Interviewer: Which surface does this nanobody cover on its target, a DUF6152 family protein from Microvirga?

The target: MKYPLFGLFFSGALLTGGIAVAHHGWGSYDAARPISITSNVQRTSWENPHVTVVVSHQNKSWDAVLAPPFRMSARGLNPDLIKPGTPVQLEGYPSTRTDTEMRAERIIVGGKTYELR

The starting nanobody, numbered sequentially: QVQLQESGGGLVQAGGSLRLSCTVSGRTSSNYNMGWFRQAAGKGREFVAAMIWSSGSTYHTDSVKGRFTISKDSAKNTMYLQMNSLKPEDTAVYYCAHEDILDVDDEEEDEVNWGQGTQVTVSS

Computed backbone of the complex, before any changes:
């Protein structure tokens, strides 16, 4: 059983089957173009299906999709560790559909690296 | 599909102990997390403890650290939560959770599966 396909939208070179206007799968992010964002958290949403943070990158607000709350917790993260104002580094891939969105495969915060995959 | 069956809940005096079990059946992968969440009446579901199944690495929320211990029996596909020194504030429905971690190259969104819940009531 799979999570609903919403939250993010499919578009890009790999969308030949029209299946995915899916939204949370890694196939919606461009794995050929890794991105690293170092910023302070502006806002955090700790909700299913994914924790998200808003960060500033290149004078724009970016939405960064992190892991689901369960995985965040299982890896030792919690809302206080990524509250607004917290310095973070996000490493992942930009969305193929939305110019100022990325999904992080890891977050560096408080001197620690947390794998989100 | 994955199916989760909790057991071990019940009524216990403050200071007492219970052990919860969660048996996983159905299709499983080699890369998944298991965990316990709880929900007190009128509150949201909160994280209690989790384990990365393959490595056995565990994490417990601060309010239960030192009192609760998550463990597993891999041969039986069963996860446990040993709850010691129980307090009335531990009263809740406890849910087993299972999360597949899907392949990074060609994945659909990861799935979280929940058990039916088992009631734990701690009387003073």
């Amino acid at each position: 059983m799979k999570y609903p396909l919403f939250g993010l939208f499919f578009s890009g070179a790999l969308l030949t089957g029209g299946i995915a206007v899916a939204h949370h799968g890694w196939g919606s992010y461009d794995a050929a173009r890794p991105i690293s964002i170092t910023s302070n958290v502006q806002r955090t949403s700790w909700e299913n299906p994914h924790v998200t943070v808003v960060v500033s990158h290149q004078n724009k607000s970016w939405d960064a999709v992190l892991a689901p709350p369960f995985r965040m917790s299982a890896r030792g993260l919690n809302p206080d560790l990524i509250k607004p104002g917290t310095p973070v580094q996000l490493e992942g891939y930009p969305s193929t559909r939305t110019d100022t969105e990325m999904r992080a495969e890891r977050i560096i915060v408080g001197g620690k690296t947390y794998e989100l995959r | 599909q994955v199916q989760l069956q909790e057991s071990g809940g019940g009524l216990v005096q403050a200071g007492g102990s219970l052990r919860l079990s969660c048996t996983v059946s159905g299709r499983t992968s080699s890369n998944y997390n298991m965990g316990w969440f709880r929900q007190a009446a009128g509150k949201g579901r909160e994280f209690v403890a989790a384990m990365i199944w393959s490595s056995g690495s565990t994490y417990h929320t601060d309010s239960v650290k030192g009192r609760f211990t998550i463990s597993k029996d891999s041969a039986k596909n069963t996860m446990y939560l040993q709850m010691n020194s129980l307090k009335p504030e531990d009263t809740a429905v406890y849910y087993c959770a299972h999360e597949d971690i899907l392949d990074v190259d060609d994945e659909e969104e990861d799935e979280v599966n929940w058990g039916q819940g088992t009631q734990v009531t701690v009387s003073s």

Designer: It covers a short helix and nearby residues. The target's Phe70 sits against binder Asn33, Phe37, Ala97, Glu99 and Val112. In CDR3, Glu99 and Glu109 form salt bridges with target Arg71 and Arg103, respectively. Every structure and outcome here is predicted by computer, not measured.

Interviewer: If Y59L/E109D were built, would it beat the start, our first reference?

Designer: Probably not; it is predicted to fall short. Binder Tyr59 rests on target Gly76, while Glu109 reaches target His50 and Arg103. The shorter aspartate may miss those partners, but the variant has no reliable pose to check.

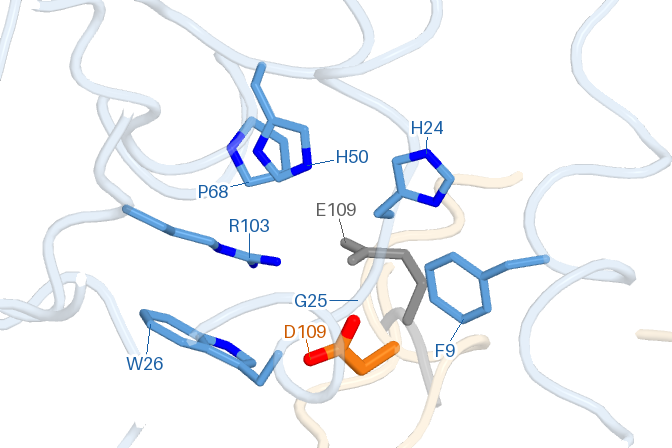
E109D near target His50 and Arg103, with the old side chain gray, the new one orange and target residues blue. These views use one predicted model apiece and draw its polar contacts as dashes; the text follows the consensus of the predictions, so the two can differ.

Interviewer: Does Y59T/D103Y/D110G gain or lose affinity?

Designer: It gains predicted affinity and becomes the reference. In CDR2, Thr59 trades tyrosine's packing for a hydrogen bond to the target's Ala74 backbone, which binder Asn33 now also approaches, packing on that residue. Binder Tyr103 only grazes target Arg117, and position 110 stays without a lasting contact. The hydrogen bond plausibly helps, though no swap is isolated.

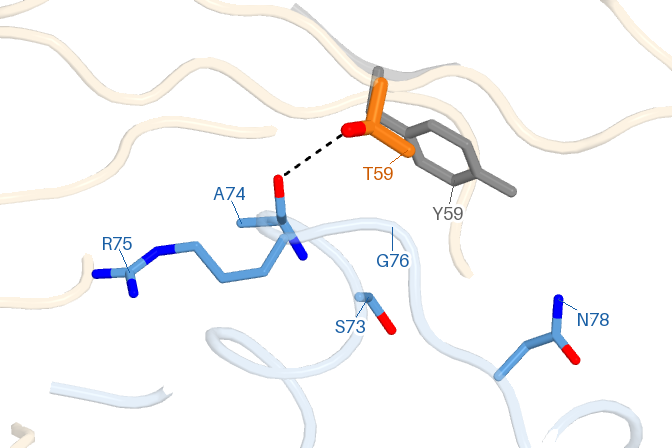
Y59T beside target Ala74, Arg75 and Gly76.

Interviewer: Does G35K/E107S bind more tightly than that?

Designer: No, far less tightly, by prediction, and no dependable pose emerges. Binder Gly35 brushes target Phe70, so lysine may crowd the ring. Serine also shortens the side chain that lies against target Gly25.

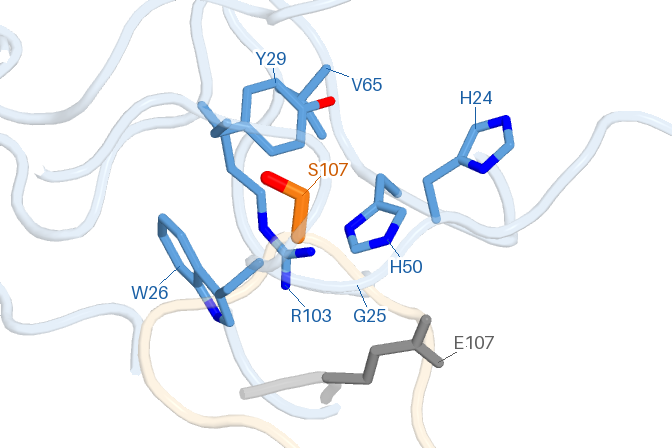
E107S, overlaid on the reference pose, near target Gly25 and Trp26.

Interviewer: Is the effect of T59K/G110K positive, negative or null?

Designer: Strongly negative in the model, with the placement uncertain. The binder gives up the threonine that bonds to target Ala74, and two new positive charges may be unwelcome on an arginine-rich surface.

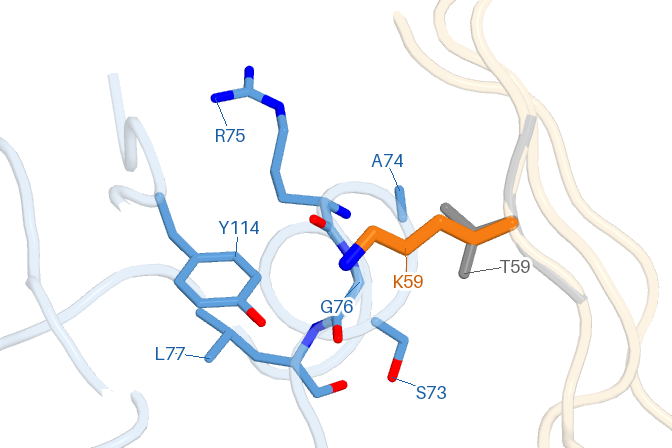
T59K, overlaid on the reference pose, near target Ala74 and Arg75.

Interviewer: Would binding suffer with N33R/I52L/E99W?

Designer: Yes, it is expected to suffer badly. In the reference, binder Asn33 meets target Phe70 and Ala74, Ile52 leans on Arg75, and Glu99 pairs with Arg71. No convincing pose remains, but removing an acid and adding an arginine probably clashes with this helix's positive charge.

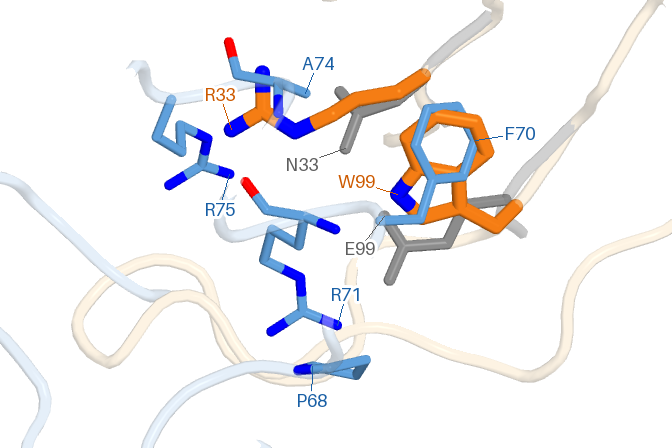
E99W and N33R, overlaid on the reference pose, by target Phe70, Arg71 and Arg75.

Interviewer: Would H98I/E99L/Y103Q outdo the reference?

Designer: Probably not; it is predicted to fall far short, without a settled pose. Binder His98 and Tyr103 only skim the target, so I suspect Leu99, which cannot form a salt bridge with target Arg71.

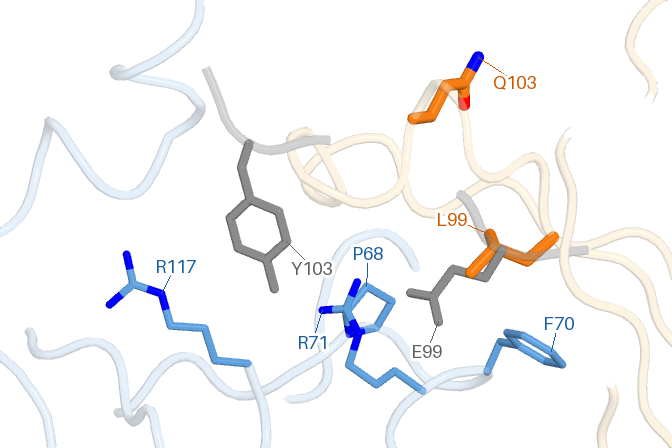
E99L and Y103Q with target Phe70, Arg71 and Arg117.

Interviewer: And E99D/Y103A, a gain or a loss?

Designer: A predicted loss, again with no trustworthy pose. Aspartate keeps the charge but is a carbon shorter, so it may fit differently against target Phe70 and Arg71. Losing the binder's tyrosine near target Arg117 could also contribute.

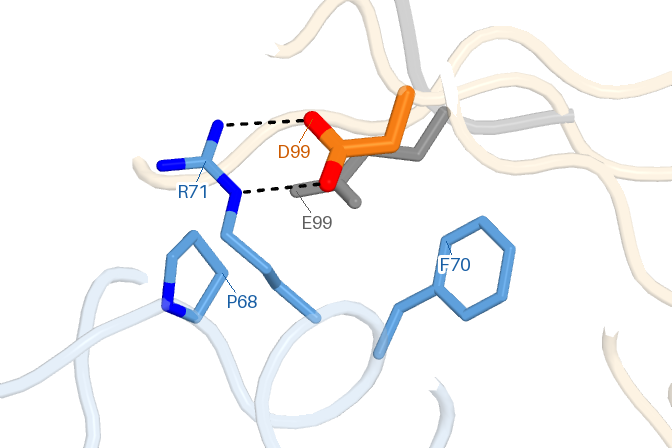
E99D beside target Pro68, Phe70 and Arg71.

Interviewer: Does G35R/I101L/E108Q bind more tightly?

Designer: No, the model has it binding much less tightly and cannot place it securely. Binder Glu108 bridges target Arg71 and Arg103, a charge pairing glutamine cannot make. Arg35 adds bulk beside target Phe70, and Leu101 reshapes a side chain touching Arg71. Their effects can't be separated.

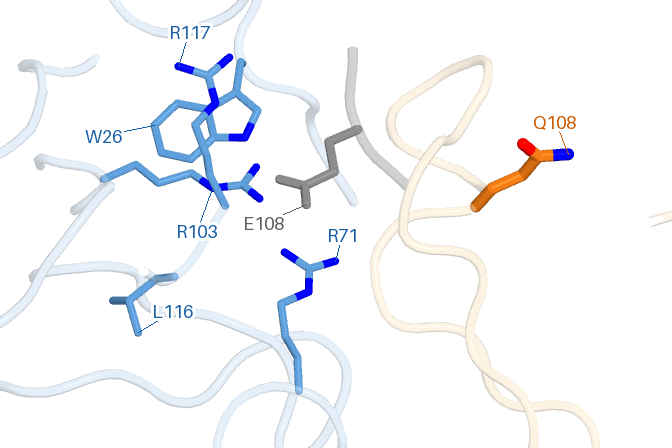
E108Q, overlaid on the reference pose, near target Arg71 and Arg103.

Interviewer: What is the effect of N33D/V112I on affinity?

Designer: Positive, as computed, so this is the new reference. In CDR1, Asp33 keeps asparagine's packing on target Phe70 and Ala74 and adds a salt bridge to Arg75: similar shape, complementary charge. Binder Ile112 lies on Phe70 as valine does, and Glu109 gains a hydrogen bond to target His50. The bridge is an attractive explanation, but isoleucine may share the credit.

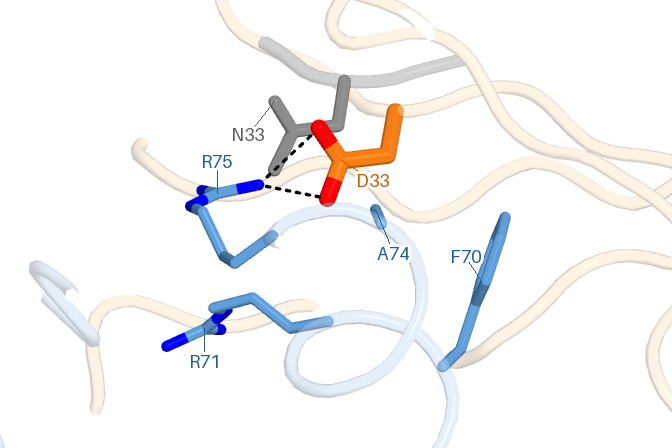
N33D among target Phe70, Ala74 and Arg75.

Interviewer: Would D33S/I52L/E99D hurt binding?

Designer: Yes, severely, the prediction says. Binder Ser33 keeps target Phe70 but loses Ala74 and the Arg75 bridge, while Leu52 retains only a glancing contact with Arg75. The pose moves, and Glu109 loses its bond to target His50. Binder Asp99 does pair with Arg71, and Ile112 reaches target Pro68, apparently without compensating.

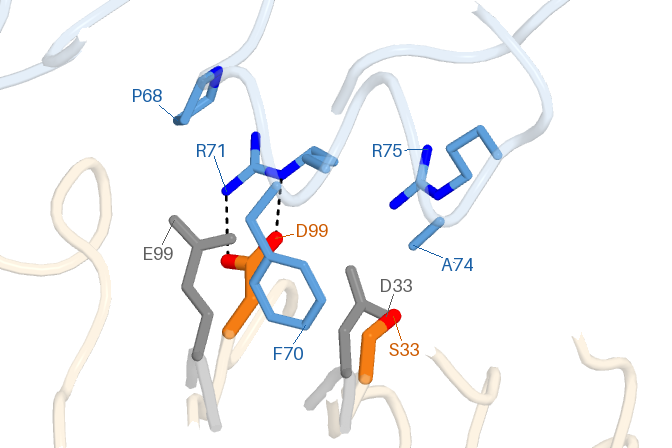
D33S and E99D by target Phe70, Arg71 and Arg75.

Interviewer: Would G35S/D106S beat the reference?

Designer: Probably not; it is modelled as far weaker. Binder Asp106 packs against and hydrogen-bonds to target His23, whereas serine holds nothing steadily. The binder repositions, with Ser35 grazing target Ala74 instead of Phe70. Perhaps even a small side chain is too much at 35.

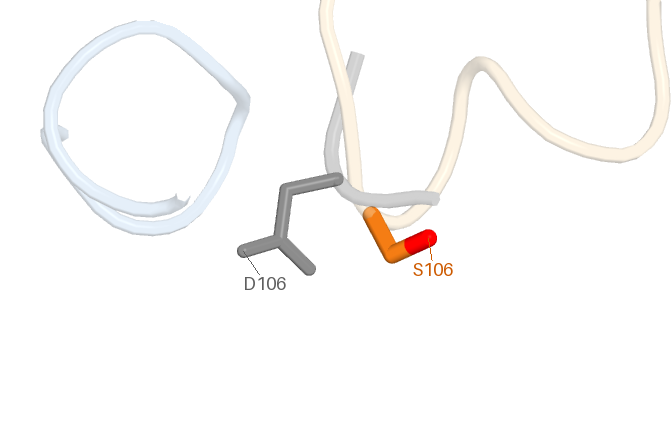
D106S, with the old binder overlaid on the new pose and no target residue near enough to draw.

Interviewer: Does H98M/I101E lose or gain affinity?

Designer: It loses predicted affinity. Binder Met98 brushes target Phe70 much as histidine does. Ile101 packs on target Arg71, but glutamate finds no stable partner, and binder Glu109's bond to target His50 disappears. This arginine seems to suit a hydrophobic neighbor at 101 better than another acid.

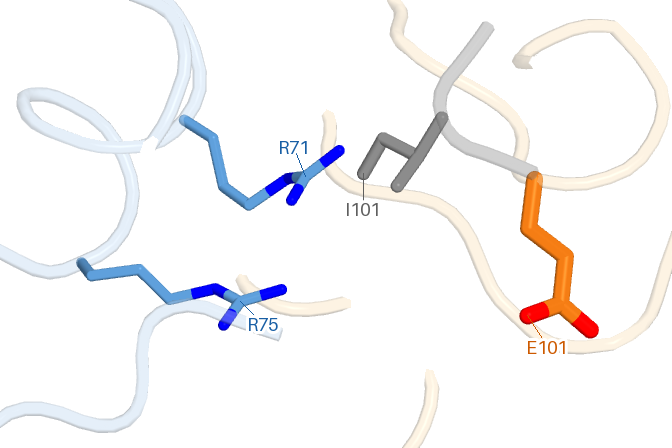
I101E near target Arg71 and Arg75.

Interviewer: Is T59Q/I101L a tighter binder?

Designer: Yes, it is predicted to be tighter, and it takes over as the reference. Binder Gln59 drops threonine's backbone hydrogen bond but stretches along target Ala74, Arg75 and Gly76. Leu101 preserves the packing on target Arg71. Broader coverage of the helix end may be the benefit, and the earlier loss involving Leu101 likely reflects its companion swaps.

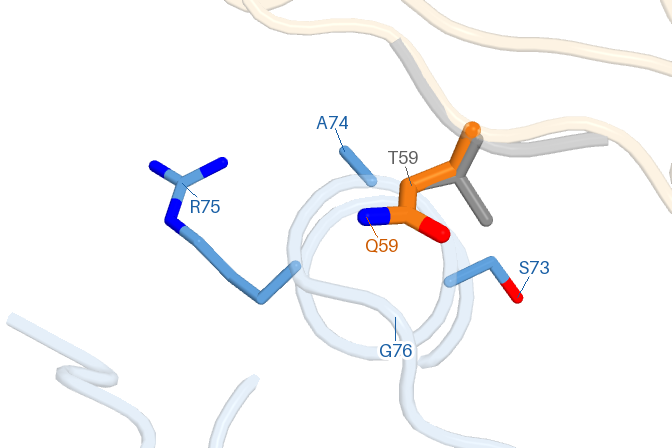
T59Q alongside target Ala74, Arg75 and Gly76.

Interviewer: Is E99Y/V104F positive, negative or null?

Designer: Negative, by prediction. Binder Tyr99 touches target Pro68, Phe70 and Arg71 but forfeits the salt bridge, and Glu109 loses its own bridge to Arg71. Binder Val104 packs on target Arg117 and bonds through its backbone to Trp26; phenylalanine keeps neither contact. Extra aromatic surface apparently doesn't repay those losses.

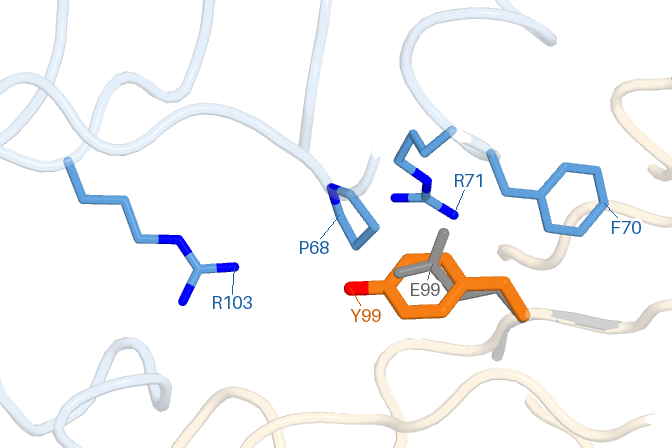
E99Y, with the old binder overlaid on the new pose, near target Pro68, Phe70 and Arg71.

Interviewer: Would binding suffer with D33Q/Q59H?

Designer: Yes, a large drop is expected. Binder Gln33 keeps only target Phe70, and His59 only Gly76. Both let go of target Ala74 and Arg75, salt bridge included, which probably loosens this end of the interface.

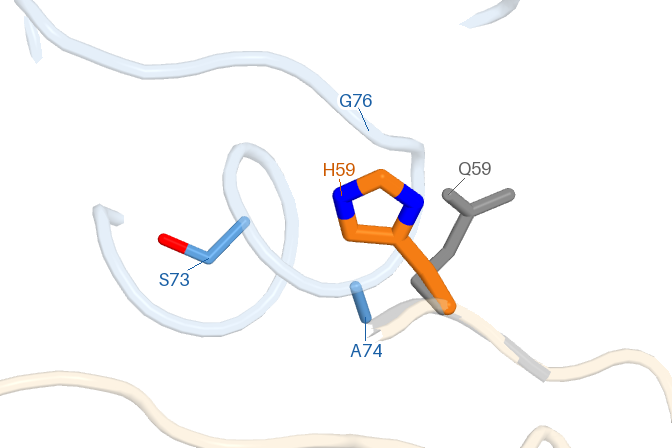
Q59H, with the old binder overlaid on the new pose, near target Ser73, Ala74 and Gly76.

Interviewer: Which design comes out best overall?

Designer: The one carrying N33D/Y59Q/I101L/D103Y/D110G/V112I. It is predicted to bind far better than the start, with moderate confidence in its interface.

Its sequence: QVQLQESGGGLVQAGGSLRLSCTVSGRTSSNYDMGWFRQAAGKGREFVAAMIWSSGSTQHTDSVKGRFTISKDSAKNTMYLQMNSLKPEDTAVYYCAHEDLLYVDDEEEGEINWGQGTQVTVSS

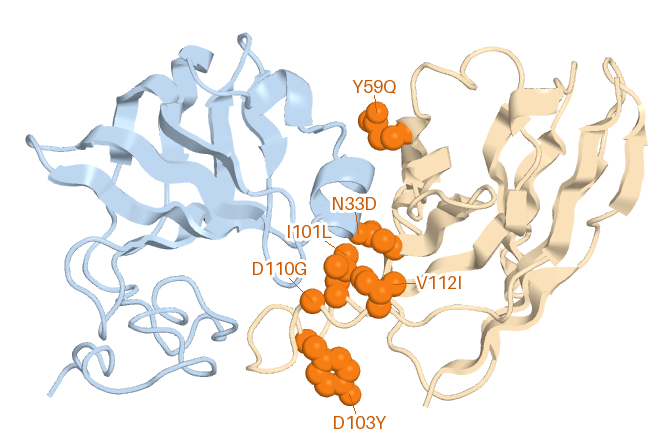
The whole final complex, target pale blue and binder pale orange, with side chains that differ from the start as orange spheres.

Interviewer: What does this target want from a binder?

Designer: The predictions favor hydrophobic cover for its helix and acids for its arginines. Binder Phe37, Ala97 and Ile112 surround target Phe70, while Phe47 and Ala50 cover Ser73 and Ala74. Binder Asp33 pairs with target Arg75, Glu99 with Arg71, Glu109 with Arg71 and Arg103, and Asp105 with Arg117.

They also favor aliphatic side chains at binder positions 52, 101 and 104, glutamine or threonine at 59, and Glu107 bonding to the target's Gly25 backbone. Avoid added positive charge, enlarging Gly35, replacing Glu99 and stripping acids from binder positions 106 to 109. Since every variant combines swaps, these preferences remain inferences.